Reading a Helical Groove: How Swaps Play Out on a DUF6586 Protein

A tryptophan stands out on the surface of this target, a broad aromatic side chain at the edge of a site built mostly from helices. Around it lie a histidine, several leucines, a phenylalanine and a methionine. Glutamines, arginines and a glutamate frame that greasy center. A binder here has to cover the oily part without mishandling the polar rim.

The target is a DUF6586 family protein from Larsenimonas, and the sequence shown may be one domain of it. The binder is a 65-residue minibinder. Everything below, structures and outcomes alike, is computed; nothing has been measured in an assay.

Target sequence: MSQRGETNQWLYHAGLLLAQTPQGQDDIEHRAQQVAFERAAALMLERGLVSLLRELDDTRAWDVAHWREQLAGEDIAQAELSQIKSLLTDGDSWLSRFMSCLDAIDGRPSGPVAVSSTASMIATSRRTQRDTLDEAADALKTLAGALRSTNEEW

Starting binder: SDDDEEVEEIFEEAAADVPDEEVRFVVRILIKQLRKSGLSRKEIRRLAKRLARAMIEMRRRRRSS

The predicted pose of the binder on its target:
């Protein structure tokens, strides 16, 4: 499979996972399913991102475990790589939010967050994990489309 | 490790008959996340099997728009 095909497959699998609807009548089971689908999708999106980095710069051995350090460590001439590097350092970017989501998956045990859920109806409601993943999926599709538009223009 | 071995046992029960290598990989990832979410082994197997079948069905139907 080509590198482009690999990127498409990771993004496609992430989309399938995000499209899954929890089954059953137990609210606790529904929440656990939703979290699992979202976490799995986040991991697929990360693989899609690394695959996209390999499309943009085939002179570097991009690694799922170290791609952040790899991207942060050197000057990059390719405009889209440079843009991604800038997003990585911007605390308010979609990429920073996505990174926080990935960090939570790797380092946090699954647990209830019942403390303030009822108070979350304030007008400035925070972006959910699902919203963060939807944003990242869209951004990755946009970047992948831009790369491929060398012949098709975006 | 014991965690990886349990994941493979559940995978074999849920999706061993699935030939698609990408679906098999995604199902393993899901099993790991379901275990982290505290679901029982039986529930994990049931959900993994259902996802595998849903993914195969969607691929067969050509992502209709």
């Amino acid at each position: 499979m080509s590198q482009r095909g690999e990127t498409n497959q990771w993004l496609y699998h992430a989309g399938l996972l995000l499209a899954q609807t929890p089954q059953g009548q137990d609210d606790i089971e529904h929440r656990a399913q939703q979290v699992a689908f979202e976490r799995a999708a986040a991991l697929m999106l990360e693989r899609g991102l690394v695959s996209l980095l390999r499309e943009l710069d085939d002179t570097r051995a991009w690694d799922v475990a170290h791609w952040r350090e790899q991207l942060a460590g050197e000057d990059i001439a390719q405009a889209e790589l440079s843009q991604i590097k800038s997003l990585l350092t911007d605390g308010d970017s979609w990429l920073s939010r996505f990174m926080s989501c990935l960090d939570a998956i790797d380092g946090r045990p699954s647990g209830p967050v019942a403390v303030s859920s009822t108070a979350s109806m304030i007008a400035t409601s925070r972006r959910t994990q699902r919203d963060t993943l939807d944003e990242a999926a869209d951004a990755l599709k946009t970047l992948a489309g831009a790369l491929r538009s060398t012949n098709e223009e975006w | 490790s014991d965690d990886d071995e349990e994941v493979e046992e559940i995978f074999e029960e849920a999706a061993a008959d699935v030939p698609d290598e990408e679906v098999r990989f995604v199902v393993r990832i899901l099993i790991k996340q379901l275990r982290k979410s505290g679901l029982s082994r039986k529930e994990i197997r049931r959900l993994a099997k259902r996802l595998a079948r849903a993914m195969i069905e969607m691929r067969r139907r050509r992502r209709s728009s």

In the starting model, the binder meets the target with its second and third helices. On helix 2, Phe25 covers the target's Trp10 and Arg47, Val26 and Ile29 reach His13, Ala40 and Met44, and Leu30 sits against Phe37. On helix 3, Leu47, Arg50, Leu51 and Met55 line up against Gln33, Gln23, Leu17 and His13. Each candidate below changes one or two binder residues of the parent, meaning the best design so far.

1. What does the binder gain or lose at helix 3 with Arg50→Gln? Prediction: Arg50→Gln leaves the computed binding essentially unchanged, so the starting design stays the parent. Arg50 rests against the target's Gln23. In the new model, Gln50 instead hydrogen-bonds with Gln9 and His13 and touches Trp10. The whole binder also sits differently, so this is not a clean side-by-side comparison. One inference is that a polar side chain of either kind can find polar partners here.

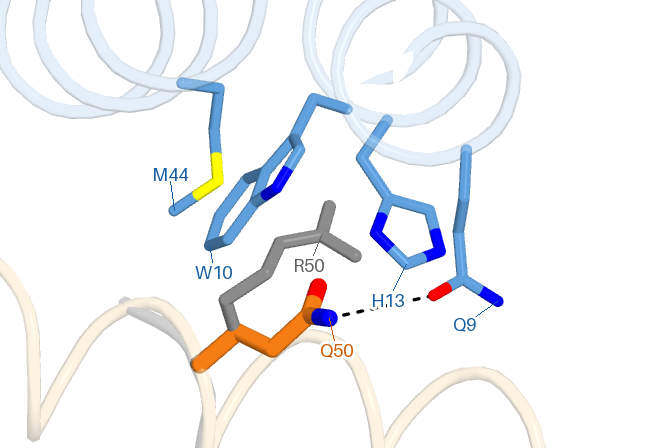
Arg50→Gln near target residues Gln9, Trp10, His13 and Met44, with the old side chain gray, the new one orange, the target's residues blue, and the old binder laid onto the new pose. Each close-up shows one of several predicted models, with close polar atoms joined by dashes; the text follows the consensus of the predictions, so the two can differ.

2. Can a different hydrophobic side chain do leucine's job in the middle of helix 2, with Leu30→Met? Prediction: Leu30→Met underperforms the parent in silico, and the parent is kept. Leu30 lies against the target's Phe37, in the greasy part of the site. With Met30, the model finds no placement it can trust, so there are no new contacts to read. Methionine is also hydrophobic, so the loss probably reflects its longer, more flexible shape rather than its polarity.

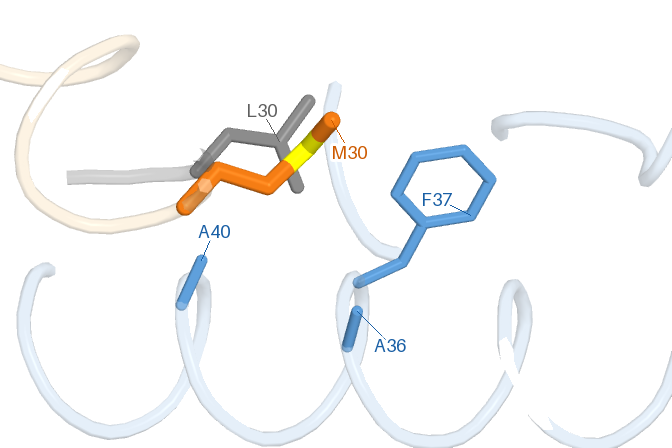
Leu30→Met beside target residues Ala36, Phe37 and Ala40.

3. What if a helix 3 side chain is removed altogether, with Leu47→Gly? Prediction: Leu47→Gly is predicted to stabilize the complex, and this candidate becomes the parent. Leu47 leans on the target's Gln33; Gly47 only grazes it. Nearby, the binder's Arg46 now forms a salt bridge with Glu29 and touches Gln25, while the binder's Glu43 comes near Asp26, a pairing of like charges. Glycine usually makes a helix less stable, so the gain is notable. A likely reason is that a bulky greasy group has little to offer the polar Gln33.

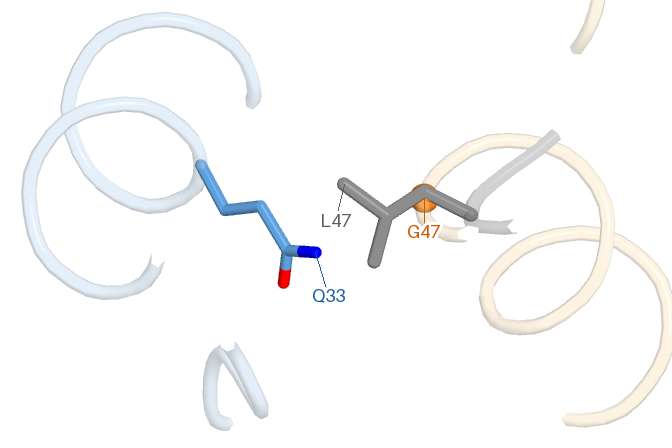
Leu47→Gly beside target residue Gln33.

4. How does the center of helix 2 take a positive charge, with Leu30→Arg? Prediction: Leu30→Arg is predicted to destabilize the complex by a wide margin, and the parent stands. In this parent, Leu30 touches both Ala36 and Phe37 of the target. The model gives Arg30 no reliable position. The probable reason is simple: a charged side chain is a poor match for this hydrophobic patch.

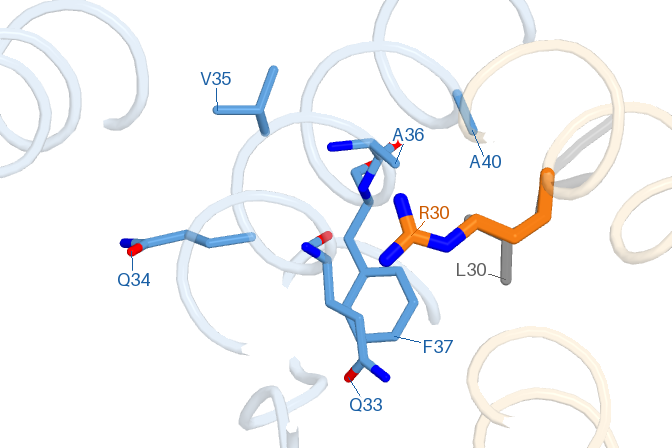
Leu30→Arg, laid onto the earlier design's pose, near target residues Gln33, Gln34, Val35, Ala36, Phe37 and Ala40.

5. Does an aromatic ring suit helix 3 where it faces the target's leucines, with Leu51→Phe? Prediction: Leu51→Phe outperforms the parent in silico by a large margin and takes its place. Leu51 touches only Leu17 of the target, whereas Phe51 reaches Leu16, Leu17 and Gln20. Elsewhere, the binder's Leu30 trades Ala36 for Leu17, and the side chain of Ser37 hydrogen-bonds to the backbone of Ala32. Arg46 lets go of Gln25, and Glu43 is no longer close to Asp26. The larger hydrophobic surface of phenylalanine plausibly accounts for much of the gain.

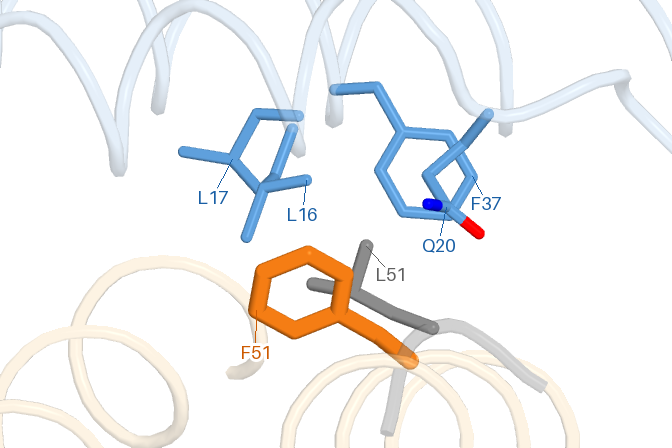
Leu51→Phe among target residues Leu16, Leu17, Gln20 and Phe37.

6. Would a ring also suit the position now held by glycine, with Gly47→Phe? Prediction: Gly47→Phe brings a large predicted loss, and the parent is unchanged. Gly47 makes only slight contact with the target's Gln33. Phe47 cannot be placed with confidence, so its contacts are unknown. Size is the likely problem: this position gained when leucine was removed, and phenylalanine is bulkier still.

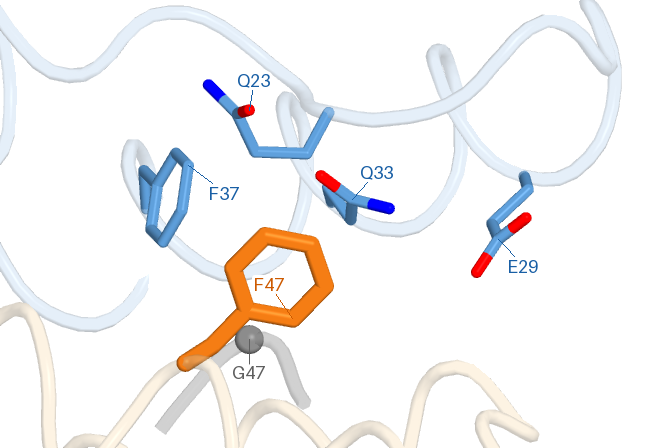
Gly47→Phe near target residues Gln23, Glu29, Gln33 and Phe37.

7. With Phe51 now in place, how does Leu30→Met fare on the new parent? Prediction: Leu30→Met is strongly destabilizing in the model, and the parent holds. Leu30 now touches both Leu17 and Phe37 of the target, and Met30 again has no dependable pose. The swap did plainly worse on the starting design and does much worse here. Perhaps the compact shape of leucine matters more now that it has two hydrophobic neighbors.

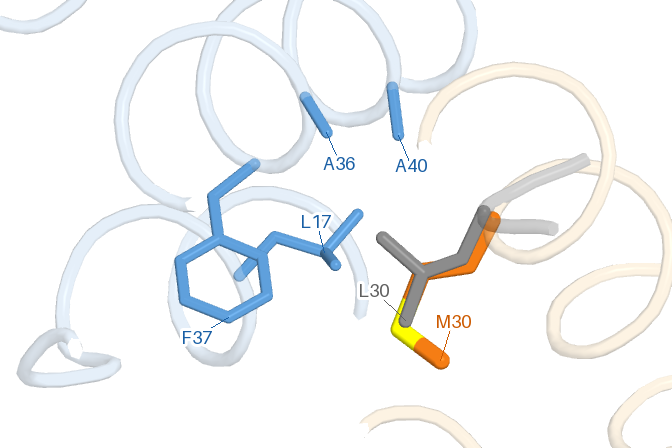
Leu30→Met on the later parent, near target residues Leu17, Ala36, Phe37 and Ala40.

8. Farther along helix 3, does it matter which hydrophobic side chain is used, with Met55→Leu? Prediction: Met55→Leu performs on a par with the parent, which stays in place. Met55 touches His13 and Leu16 of the target. Leu55 keeps Leu16 and gives up His13. The two side chains are similar in size and greasiness, which may be why the computed result barely moves.

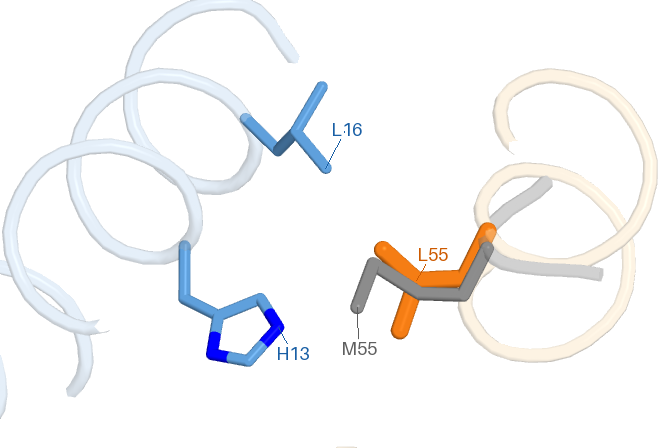
Met55→Leu beside target residues His13 and Leu16.

9. Can a residue near the start of helix 2 be recruited to the interface, with Val23→Tyr? Prediction: Val23→Tyr underperforms the parent severely, and the parent is retained. Val23 has no lasting contact with the target. Tyr23 does gain one, against Arg39, but the binder as a whole settles into a different pose. A plausible reading is that the much larger side chain does not fit the original arrangement, and one new contact does not pay for the shift.

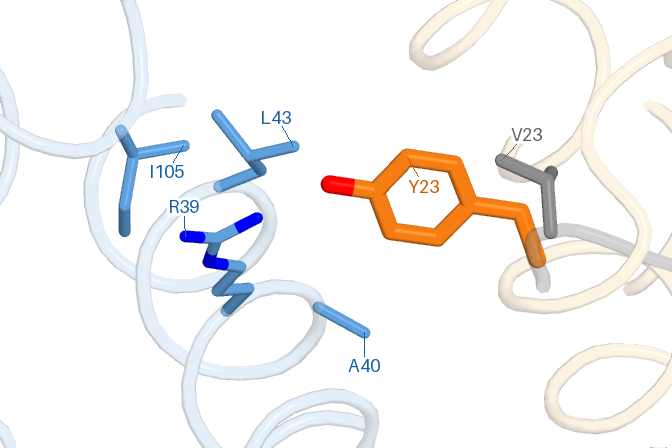
Val23→Tyr near target residues Arg39, Ala40, Leu43 and Ile105, with the old binder laid onto the new pose.

10. What follows from neutralizing a loop residue just before helix 2, with Asp20→Asn? Prediction: Asp20→Asn yields a clear predicted gain, and the candidate becomes the parent. Neither Asp20 nor Asn20 holds a steady contact with the target. The swap removes a negative charge while keeping a side chain of nearly the same size, but the contacts do not show why that helps.

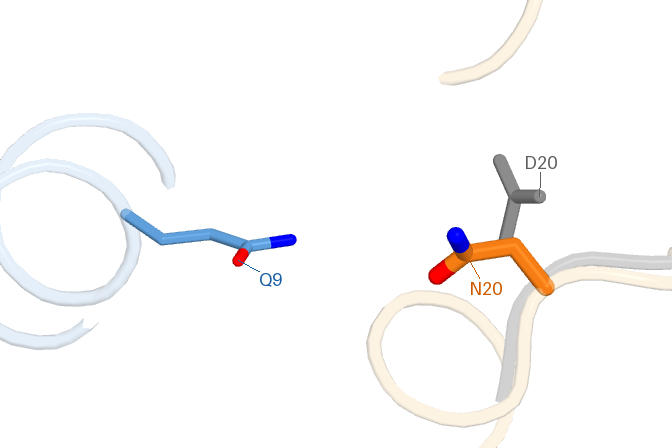
Asp20→Asn, with target residue Gln9 nearby.

11. What happens if the side chain at position 55 is cut short, with Met55→Ala? Prediction: Met55→Ala is predicted to stabilize the complex, and it is carried forward as the parent. Met55 touches the target's His13 and Leu16; Ala55 only brushes Leu16. The binder's Met58 also loses its contact with Leu16. Fewer contacts would not normally suggest a better design, so the contacts leave this result unexplained. It does show that a large side chain is not required here in the model.

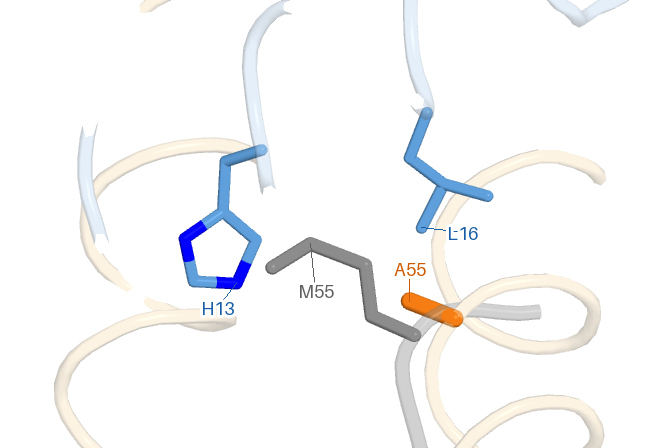
Met55→Ala beside target residues His13 and Leu16.

12. How much depends on the glutamine in the middle of helix 2, with Gln33→Ala? Prediction: Gln33→Ala is predicted to destabilize the complex badly, and the parent survives. Gln33 of the binder spans Ala36, Arg39 and Ala40 of the target. Ala33 comes back without a believable placement. Alanine is short and nonpolar, so it probably cannot replace the reach and polarity that glutamine brings beside Arg39.

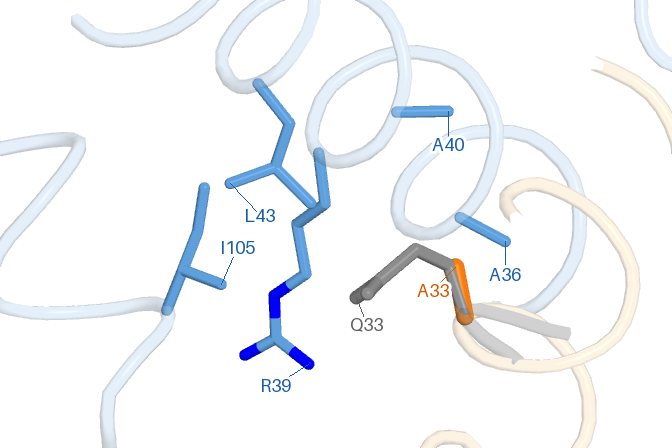
Gln33→Ala, laid onto the earlier design's pose, near target residues Ala36, Arg39, Ala40, Leu43 and Ile105.

13. Can the area around the target's Glu29 be rebuilt with a larger ring and a reversed charge, using Leu39→Phe and Glu43→Arg together? Prediction: Leu39→Phe with Glu43→Arg produces a large predicted loss, and the parent remains. Phe39 keeps Leu39's contacts with Glu29 and Ala32 and adds Gln33. Arg43 replaces a like-charge clash with a salt bridge to Glu29. Yet the binder's Arg46 loses its own salt bridge to Glu29, Leu34 loses Gln33, and Ser37 no longer rests against Ala32. The new charge pairing may simply displace the old one. Which swap does the damage cannot be told from the pair.

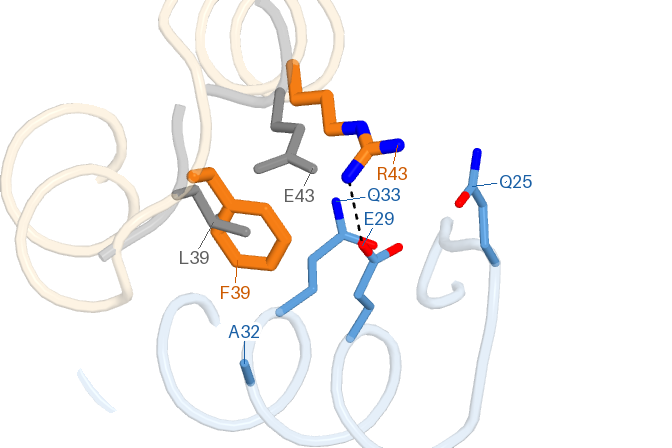
Leu39→Phe and Glu43→Arg near target residues Gln25, Glu29, Ala32 and Gln33.

14. What do two polar changes at opposite ends of helix 2 do, with Glu22→Asp and Ser37→Gln together? Prediction: Glu22→Asp with Ser37→Gln outperforms the parent, and the pair is carried forward. Asp22 keeps Glu22's contact with the target's Gln9 and adds a hydrogen bond to His13. Ser37 hydrogen-bonds to the backbone of Ala32 and touches that residue; Gln37 gives up the bond but spreads over Ala32, Val35 and Ala36. Broader contact from the longer glutamine may contribute, though the two swaps were never separated, so neither can claim the gain.

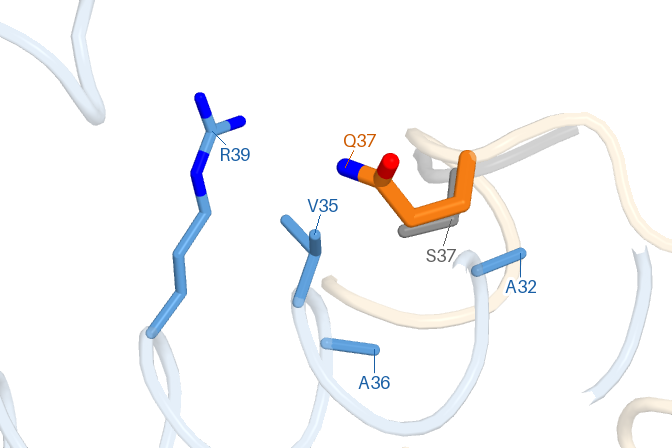
Ser37→Gln, one of the paired swaps, near target residues Ala32, Val35, Ala36 and Arg39.

15. Is one positive side chain as good as another opposite the target's Glu29, with Arg46→Lys? Prediction: Arg46→Lys makes no real difference to the computed binding, and the parent stays. Arg46 forms a salt bridge with Glu29, while Lys46 holds no steady contact. The binder's Leu39 picks up a contact with Gln33. Lysine keeps the positive charge near an acidic residue, which may be enough to hold the result level.

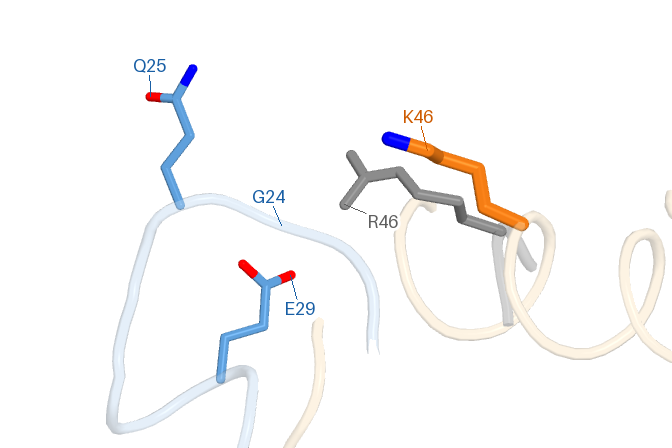
Arg46→Lys near target residues Gly24, Gln25 and Glu29.

16. And the reverse exchange at the edge of helix 2, with Lys36→Arg? Prediction: Lys36→Arg comes out even with the parent, so nothing changes. Both Lys36 and Arg36 make only marginal contact with the target's Ile105. The charge is the same and the contact is slight either way, so a flat result is unsurprising.

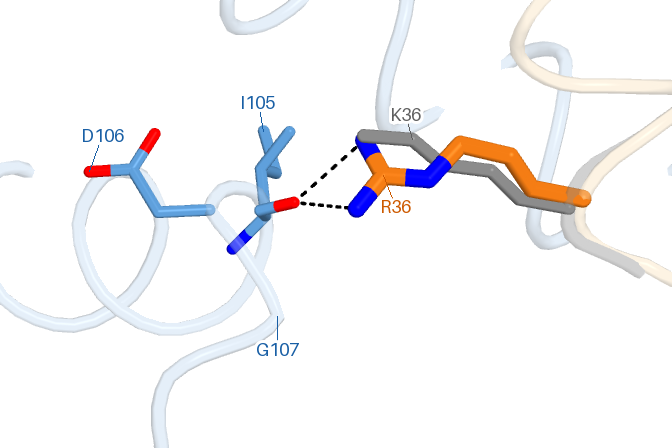
Lys36→Arg near target residues Ile105, Asp106 and Gly107.

17. Could two swaps offset each other across the two helices, with Gln33→Ala and Gly47→Phe together? Prediction: Gln33→Ala with Gly47→Phe is far less stable in the model, and the parent is kept. Gln33 still covers Ala36, Arg39 and Ala40 of the target, while Gly47 barely meets Phe37. Neither replacement can be positioned reliably. Each swap also caused a large predicted loss on its own in an earlier parent, so the added bulk at 47 does not appear to make up for the glutamine lost at 33.

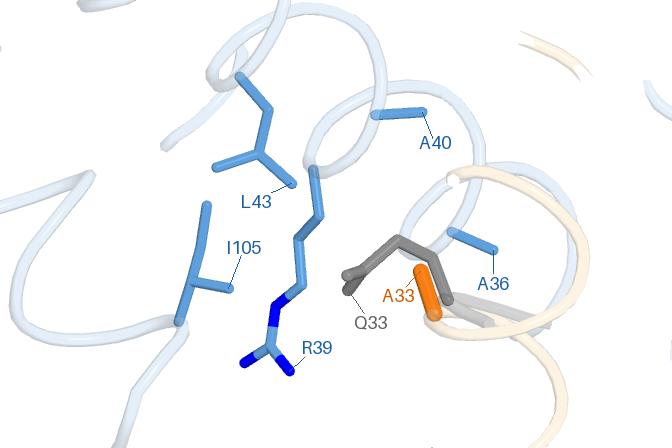
Gln33→Ala, one of the paired swaps, laid onto the earlier design's pose near target residues Ala36, Arg39, Ala40, Leu43 and Ile105.

18. What if the long charged side chain at position 50 becomes a short polar one, with Arg50→Thr? Prediction: Arg50→Thr matches the parent in silico, and the parent keeps its place. Arg50 touches the target's Gln23 and hydrogen-bonds with Gln33. Thr50 keeps Gln23, loses that bond and gains Phe37. Around it, the binder's Leu30 gains Ala36, Arg46 gains contact and a hydrogen bond with Gln25, and Gln37 loses Ala36. These gains and losses may roughly cancel.

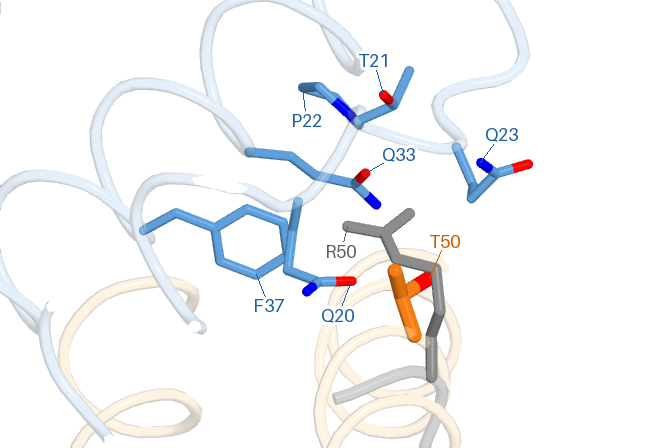
Arg50→Thr near target residues Gln20, Thr21, Pro22, Gln23, Gln33 and Phe37.

The best design overall is therefore the candidate that brought in Glu22→Asp and Ser37→Gln. It also carries Leu47→Gly, Leu51→Phe, Asp20→Asn and Met55→Ala, and it is predicted to bind far better than the starting design.

Final binder: SDDDEEVEEIFEEAAADVPNEDVRFVVRILIKQLRKQGLSRKEIRRGAKRFARAAIEMRRRRRSS

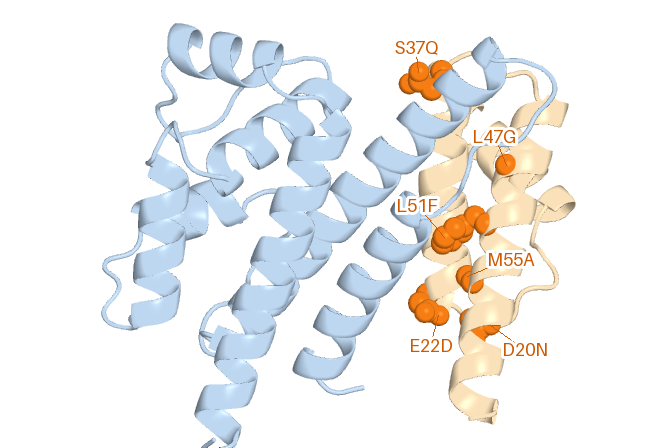
The whole final complex, with the target pale blue, the binder pale orange, and the side chains that differ from the start shown as orange spheres.

What does this target want from a binder? The predictions favor a hydrophobic core along helix 2. Leu30 sits against Leu17, Phe37 and Ala40 of the target, and both methionine and arginine do worse there, so a compact greasy side chain looks best. Phe25, Val26 and Ile29 cover Trp10, His13, Leu43, Met44 and their neighbors in the final model. They were never varied, so their importance is inferred from contacts alone.

Helix 3 should present an aromatic ring at position 51, where Phe51 fills the space by Leu16, Leu17 and Phe37. That preference does not carry over to position 47, where glycine is favored over leucine and phenylalanine does very badly. At position 55, alanine is favored over methionine, and leucine only equals methionine, so small is the better choice there, even though the contacts do not say why.

Polar reach matters at position 33, where glutamine lies beside Arg39 and alanine fails both alone and in a pair. Positions 36, 46 and 50 are forgiving: lysine and arginine are interchangeable at 36 and 46, and arginine at 50 can give way to glutamine or threonine. Asparagine at 20 is favored over aspartate for reasons the contacts do not reveal. Asp22 and Gln37 are favored as a pair, with their separate shares unknown.

The predictions advise against charge or floppy bulk at position 30, large side chains at 47, and tyrosine at 23. They also caution against combining phenylalanine at 39 with arginine at 43, although which of the two is at fault remains open.